# Nanobody mutations against ribosomal RNA large subunit methyltransferase H

The target is ribosomal RNA large subunit methyltransferase H from Methylococcus capsulatus.

Target sequence: MQLNLVCVGERMPSWVNEGYEEYARRLPRECALMLREIAPGKRTRNCDIQRILADEGQRMLAAVGGNAHIVTLDVGGKDWSTRELAEVLARWLREGRDIALLVGGPDGLSDACRQRAAESWSLSRMTFPHPLVRVIVAEQLYRAWTLLNNHPYHR

Starting nanobody, numbered sequentially along the chain: EVQLVESGGGLVQPGGSLRLSCAASGFTLSKYLMSWVRQAPGKGLEWIGRINSEDIIIYNPSLQSLVTISRDNSKNTLYLQMNSLRAEDTATYYCARSKPGKPMEYDYWGQGTTVTVSS

This is the structural model for those sequences.
Amino acid sequence: MQLNLVCVGERMPSWVNEGYEEYARRLPRECALMLREIAPGKRTRNCDIQRILADEGQRMLAAVGGNAHIVTLDVGGKDWSTRELAEVLARWLREGRDIALLVGGPDGLSDACRQRAAESWSLSRMTFPHPLVRVIVAEQLYRAWTLLNNHPYHR
Amino acid sequence: EVQLVESGGGLVQPGGSLRLSCAASGFTLSKYLMSWVRQAPGKGLEWIGRINSEDIIIYNPSLQSLVTISRDNSKNTLYLQMNSLRAEDTATYYCARSKPGKPMEYDYWGQGTTVTVSS
């Protein structure tokens, strides 16, 4: 099973890339985490945000396979605890389908992405800057995996 | 001394069911990541599933409809329930203790119990 983290946003600061890789490289082949960056749409004066979101969303959906299990990162999603996320990861591993985790840009995800979602995950009721979200997702997935496999990190 | 002893194997007809047991001694089974693994004659090892210290169970996706893992902490015993057995399920079945954080690396194995599925 592969975890595909599809994020709107490119050319991140080095601390973001290093933070992401710190945790992503710790995940084993059974749930390898792969990052796919989507170029953000150009936001100009008087731009149509809904058209930008739709374009970003279509490119995100094109980056994942047609049979992928889509999970959106959204403040309205389920606020899983560490144990609940571990149970979710266990379910994904049992099903064996590739997982696509979709993280939108500053204006969020398109309706098309939300409509395709099999599940929705909220990291917190708090708002995080978008570059930080990918780092948190990588760390939380690793923490869930360590809980599943009795690695002391999760404590 | 850590020991794992599997039992409950034997001859069973196709379509039958069997429950294997793994009695653990020298450690508290519920504090460890425990796995069931099988080896068919002339084949490599095939992982069946595992249970962690938080009672979360993960199965091999190809086997999950056929097997159920459980644990009785009062008896320090791990179980594998197998249903709808077929000739291809003929194998030696092992329980094994995984190294922490390394689910496919085992530090202790049982001797195995043999299951033969034959008409």

All structures and effects on binding here are computed predictions, not measurements.

## Round 1: R50L and P103A

What happens when the binder takes R50L in CDR2 and P103A in CDR3? The pair is predicted to impair binding severely, and the starting design remains the parent.

In the parent, Arg50 forms a salt bridge with target Glu30 and a hydrogen bond to target Asn149, while Pro103 rests against target Trp145 and Asn149. Leucine can make neither polar interaction, and alanine offers less surface than the proline ring. The variant cannot be placed reliably on the target, and either mutation could be responsible.

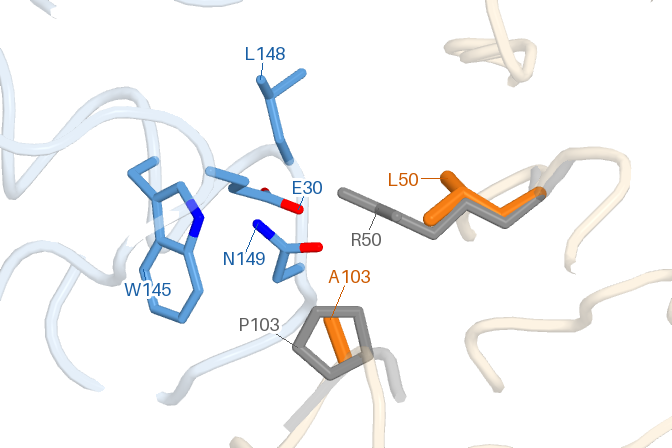
R50L and P103A, with the variant laid onto the parent's pose, showing old side chains in gray, new ones in orange, and target Glu30, Trp145, Leu148 and Asn149 in blue. These views use one predicted model apiece and draw its polar contacts as dashes; some don't hold up in repeat predictions, and the text doesn't count them.

## Round 2: S53L

How does the design fare with S53L in CDR2? By the model, it is far less likely to bind, so serine stays.

Binder Ser53 hydrogen-bonds to Asn150, in a target loop, through both its backbone and its side chain. Leucine removes the hydroxyl and adds nonpolar bulk, probably a poor match for asparagine's amide. No dependable pose emerges to confirm this.

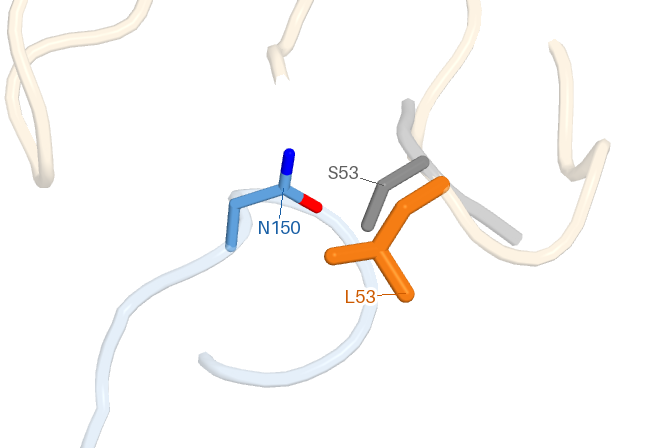
S53L beside target Asn150.

## Round 3: I56L

What does exchanging isomers with I56L do in CDR2? It is predicted to diminish binding and is set aside.

Binder Ile56 lies against the target's helical residues Glu87 and Leu148. Leucine is similarly hydrophobic but branches farther from the backbone, a shape that may fit less well in this parent. The variant's placement is too uncertain for contacts to settle the matter.

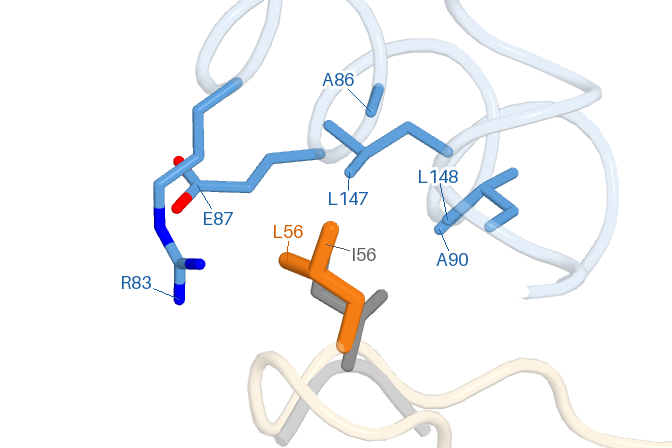
I56L among target Arg83, Ala86, Glu87, Ala90, Leu147 and Leu148.

## Round 4: D55G and K102N

What follows from combining D55G in CDR2 with K102N in CDR3? The variant is inferior by the score, and neither mutation is kept.

Neither Asp55 nor Lys102 of the binder has a persistent target contact, and the variant has no reliable pose, so contacts do not explain the result. Removing the charges, or loosening a loop with glycine, might matter indirectly.

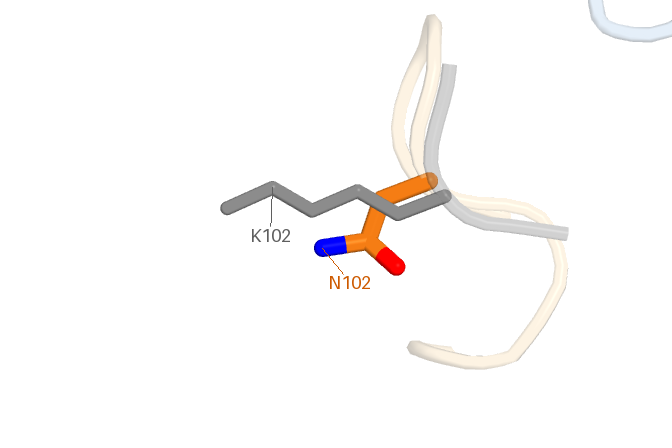
K102N, with no target residue close enough to draw.

## Round 5: I58M and G101W

How do I58M in CDR2 and G101W in CDR3 compare with the parent? Together they are predicted to diminish binding sharply, and both are dropped.

Binder Ile58 sits on a hydrophobic patch formed by target Ala90, Leu93 and Leu148. Binder Gly101 makes a backbone-to-backbone hydrogen bond with target Asn149. Flexible methionine might fit the patch less snugly, and bulky tryptophan might hold the backbones apart. The model finds no convincing arrangement, and the effects cannot be separated.

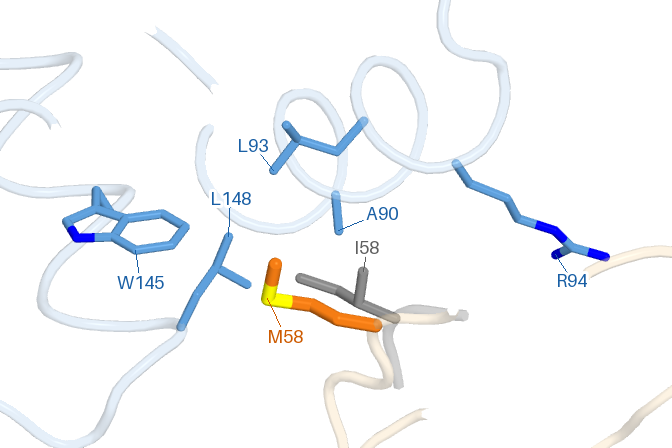
I58M with target Ala90, Leu93, Arg94, Trp145 and Leu148.

## Round 6: P103T

What does P103T do in CDR3? It leaves the design far inferior by the score, so the parent stands.

Threonine puts a hydroxyl where the binder's proline ring met target Trp145 and Asn149, and it frees a backbone that proline restrained. Proline often sits well against aromatic rings, so lost packing and lost rigidity are both plausible causes. The new contacts are uncertain.

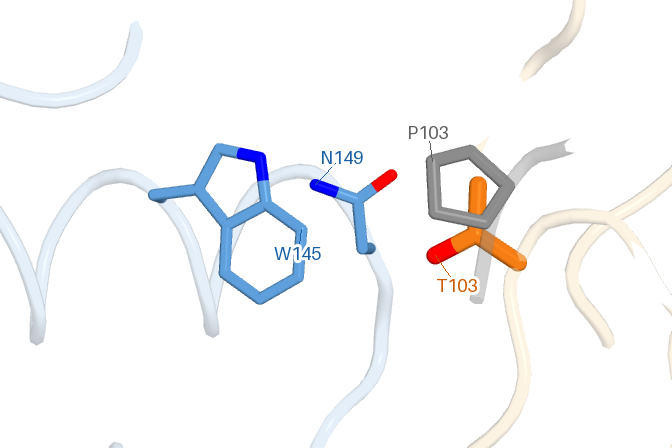
P103T near target Trp145 and Asn149.

## Round 7: P103S

And what of P103S, a smaller residue at the same position? This too is predicted to impair binding greatly, and proline is retained.

Serine has even less nonpolar surface to offer target Trp145, and again no trustworthy pose results. Both single mutations suggest that this site depends on proline's ring.

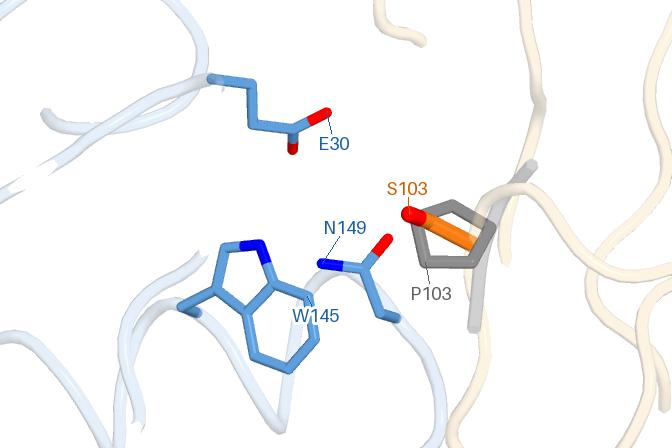
P103S with target Glu30, Trp145 and Asn149.

## Round 8: Y59V

How does the design respond to Y59V in CDR2? The mutation is predicted to boost binding greatly, and this variant becomes the parent.

Binder Tyr59 only grazes target Arg94, and valine does the same. Elsewhere, the binder's framework residue Gln64 loses its hydrogen bond to the backbone of that arginine. These contacts do not account for the gain. A compact, beta-branched residue may suit the binder's local backbone better, but that is conjecture.

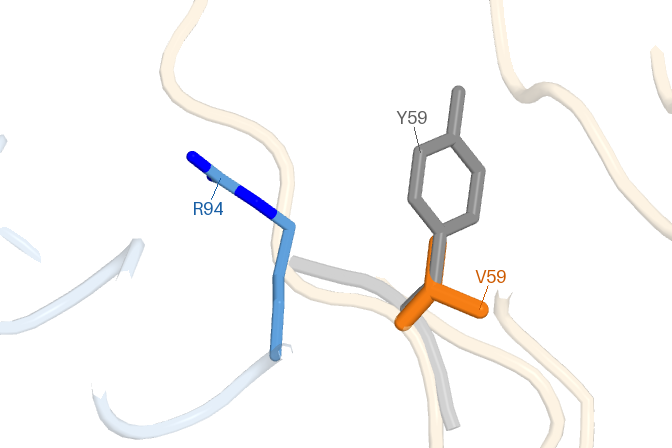
Y59V beside target Arg94.

## Round 9: K31R and I57V

What comes of K31R in CDR1 together with I57V in CDR2? Predicted binding is essentially unchanged, and the parent is retained.

Lysine and arginine at binder position 31 are both positive, and both just brush target Asn150. Binder residue 57 hydrogen-bonds to target Arg94 through its backbone, which valine preserves. Similar chemistry and unchanged contacts fit the level result.

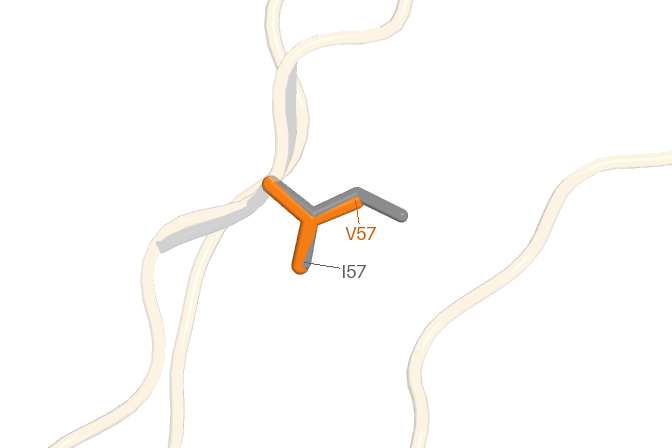
I57V, with no target residue near enough to be drawn.

## Round 10: Y32S

Where does Y32S in CDR1 leave the design? It is more likely to bind, by the model, and Ser32 is carried forward.

Tyrosine and serine each make only marginal contact with target Asn150, so the interface offers no clear explanation. The aromatic ring appears dispensable, and a small polar residue may let the binder's loops settle more easily.

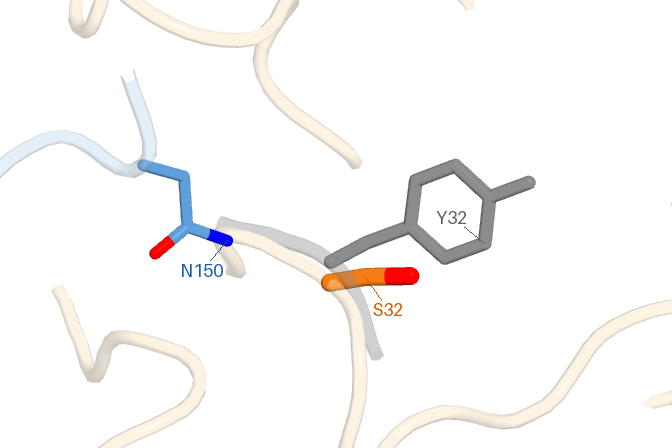
Y32S near target Asn150.

## Round 11: I57Y and I58V

What is the effect of the neighbouring CDR2 mutations I57Y and I58V? The pair is predicted to improve binding, and both enter the parent.

Binder Tyr57 keeps the backbone hydrogen bond to target Arg94 and now also lies against that residue, a common pairing for an aromatic ring and arginine. Binder Val58 still covers target Ala90 and Leu93 but no longer reaches Leu148.

Nearby, binder Ile56 gains contact with target Arg83, and binder Val59 settles against Arg94. Binder Asn52 loses its hydrogen bond to the backbone of target Leu148. The added packing may outweigh the losses, though neither mutation can be credited alone.

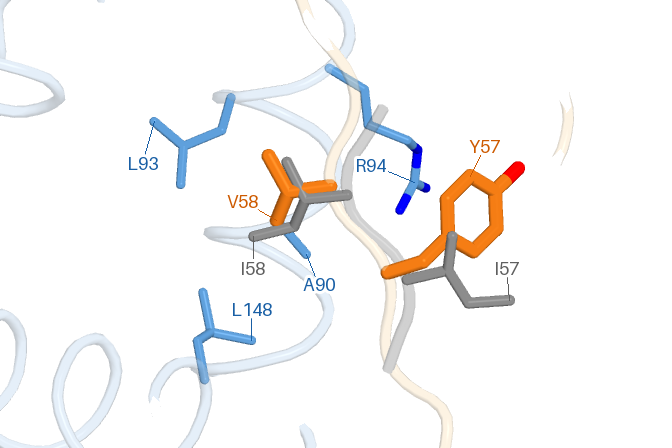
I57Y and I58V with target Ala90, Leu93, Arg94 and Leu148.

## Round 12: G101L

What happens with G101L in CDR3? By the score, the variant is far inferior, so glycine stays.

The backbone hydrogen bond between binder Gly101 and target Asn149 disappears, and leucine makes only a glancing contact with target His151. Having no side chain, glycine probably permits a close approach or a backbone turn that larger residues resist. That would also fit round 5, which included tryptophan here.

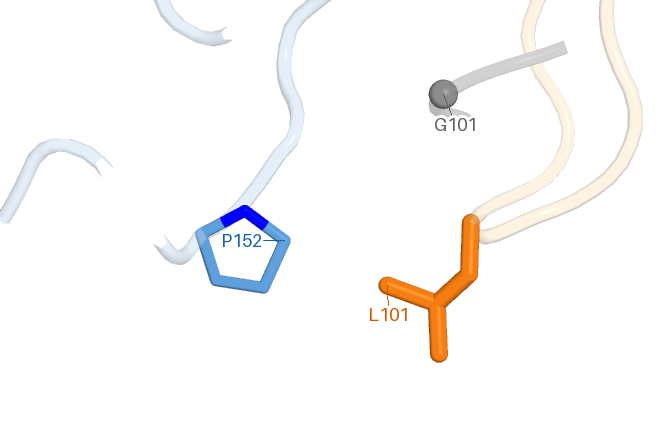
G101L near target Pro152, with the parent laid onto the variant's pose.

## Round 13: R50S and P100N

How do R50S in CDR2 and P100N in CDR3 fare together? The model makes this variant much less likely to bind, and it is discarded.

Binder Ser50 has no lasting target contact, so the salt bridge to Glu30 and the hydrogen bond to Asn149 are gone. Binder Asn100 keeps proline's contact with target Asn150 and adds a hydrogen bond to it. Meanwhile, binder Gln64 loses its packing against target Arg94, as does binder Pro103 against target Trp145.

Losing the long, charged arginine is a likely cause, consistent with round 1, although neither round changes it alone.

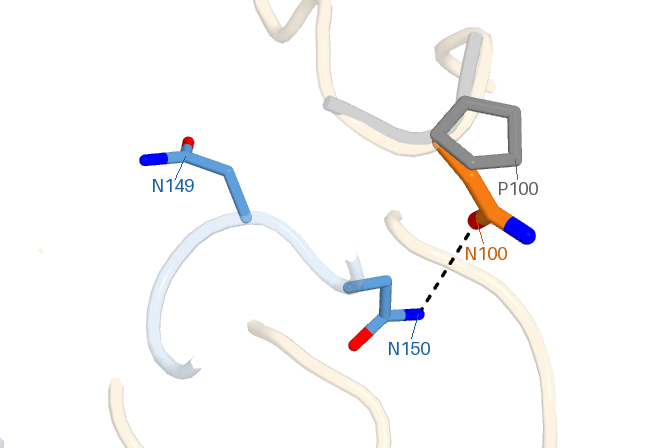
P100N beside target Asn149 and Asn150.

## Round 14: I56L

What does I56L do in the current parent? The design is about level by the score, and isoleucine is kept.

Binder Leu56 maintains the contacts with target Arg83, Glu87 and Leu148 and adds Ala86, with no evident benefit. The same mutation is predicted to impair binding in round 3, so its effect appears to depend on the surrounding binder sequence.

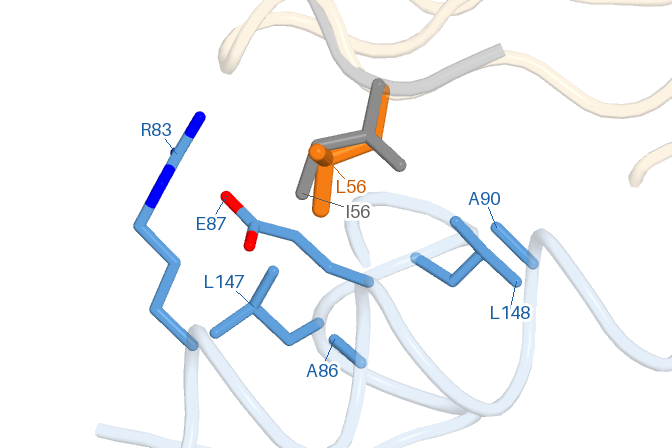
I56L with target Arg83, Ala86, Glu87, Ala90, Leu147 and Leu148.

## Round 15: Y106F

What follows from Y106F in CDR3? Predicted binding holds roughly steady, and the mutation is not adopted.

Neither aromatic residue engages the target consistently, so the hydroxyl of binder Tyr106 probably contributes little to the interface.

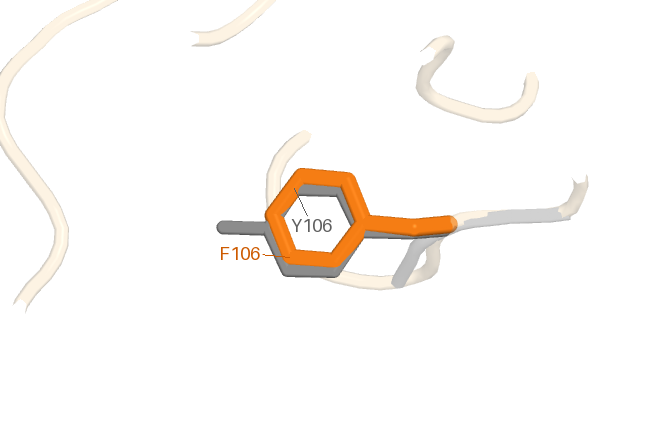
Y106F, with no target residue within drawing range.

## The design with Y32S, I57Y, I58V and Y59V

The best design overall is the parent from round 11. By the model, it is far more likely to bind than the starting nanobody, and its interface is predicted with confidence.

Final sequence: EVQLVESGGGLVQPGGSLRLSCAASGFTLSKSLMSWVRQAPGKGLEWIGRINSEDIYVVNPSLQSLVTISRDNSKNTLYLQMNSLRAEDTATYYCARSKPGKPMEYDYWGQGTTVTVSS

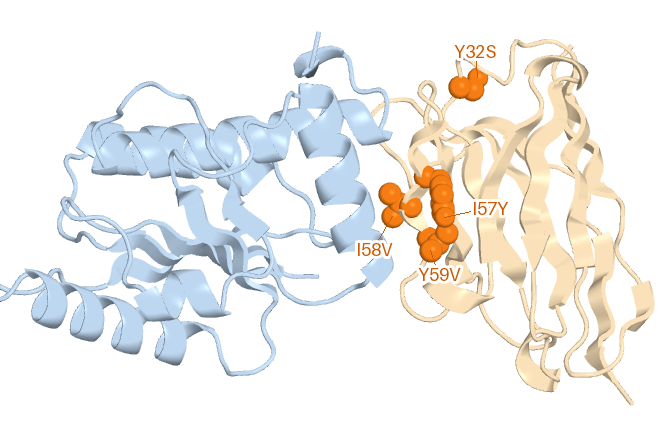
The whole final complex, with the target pale blue, the binder pale orange, and the side chains changed by Y32S, I57Y, I58V and Y59V as orange spheres.

## What this target wants from a binder

The predictions favor an interface carried largely by CDR2, with charged and polar partners for the target's polar groups. Binder Arg50 pairs with target Glu30 and Asn149, and binder Glu54 with target Arg83. Binder Asn52 hydrogen-bonds to the backbone of target Leu147, and binder Ser53 to target Asn150.

Against the target's helical surface from Arg83 to Arg94, they favor branched hydrophobic residues at binder positions 56 and 58, with Tyr57 and Val58 supported as a pair. At the margins, binder Val59 and Ser32 are preferred to tyrosines, for reasons the contacts leave open.

Around target Asn149 and Asn150, binder Leu33 and Pro100 provide packing, Gly101 supplies a backbone hydrogen bond, and Pro103 also reaches target Trp145. The predictions argue against bulk at binder position 101, leucine at 53 and small polar replacements for Pro103. On the evidence of paired mutations only, they also argue against giving up Arg50.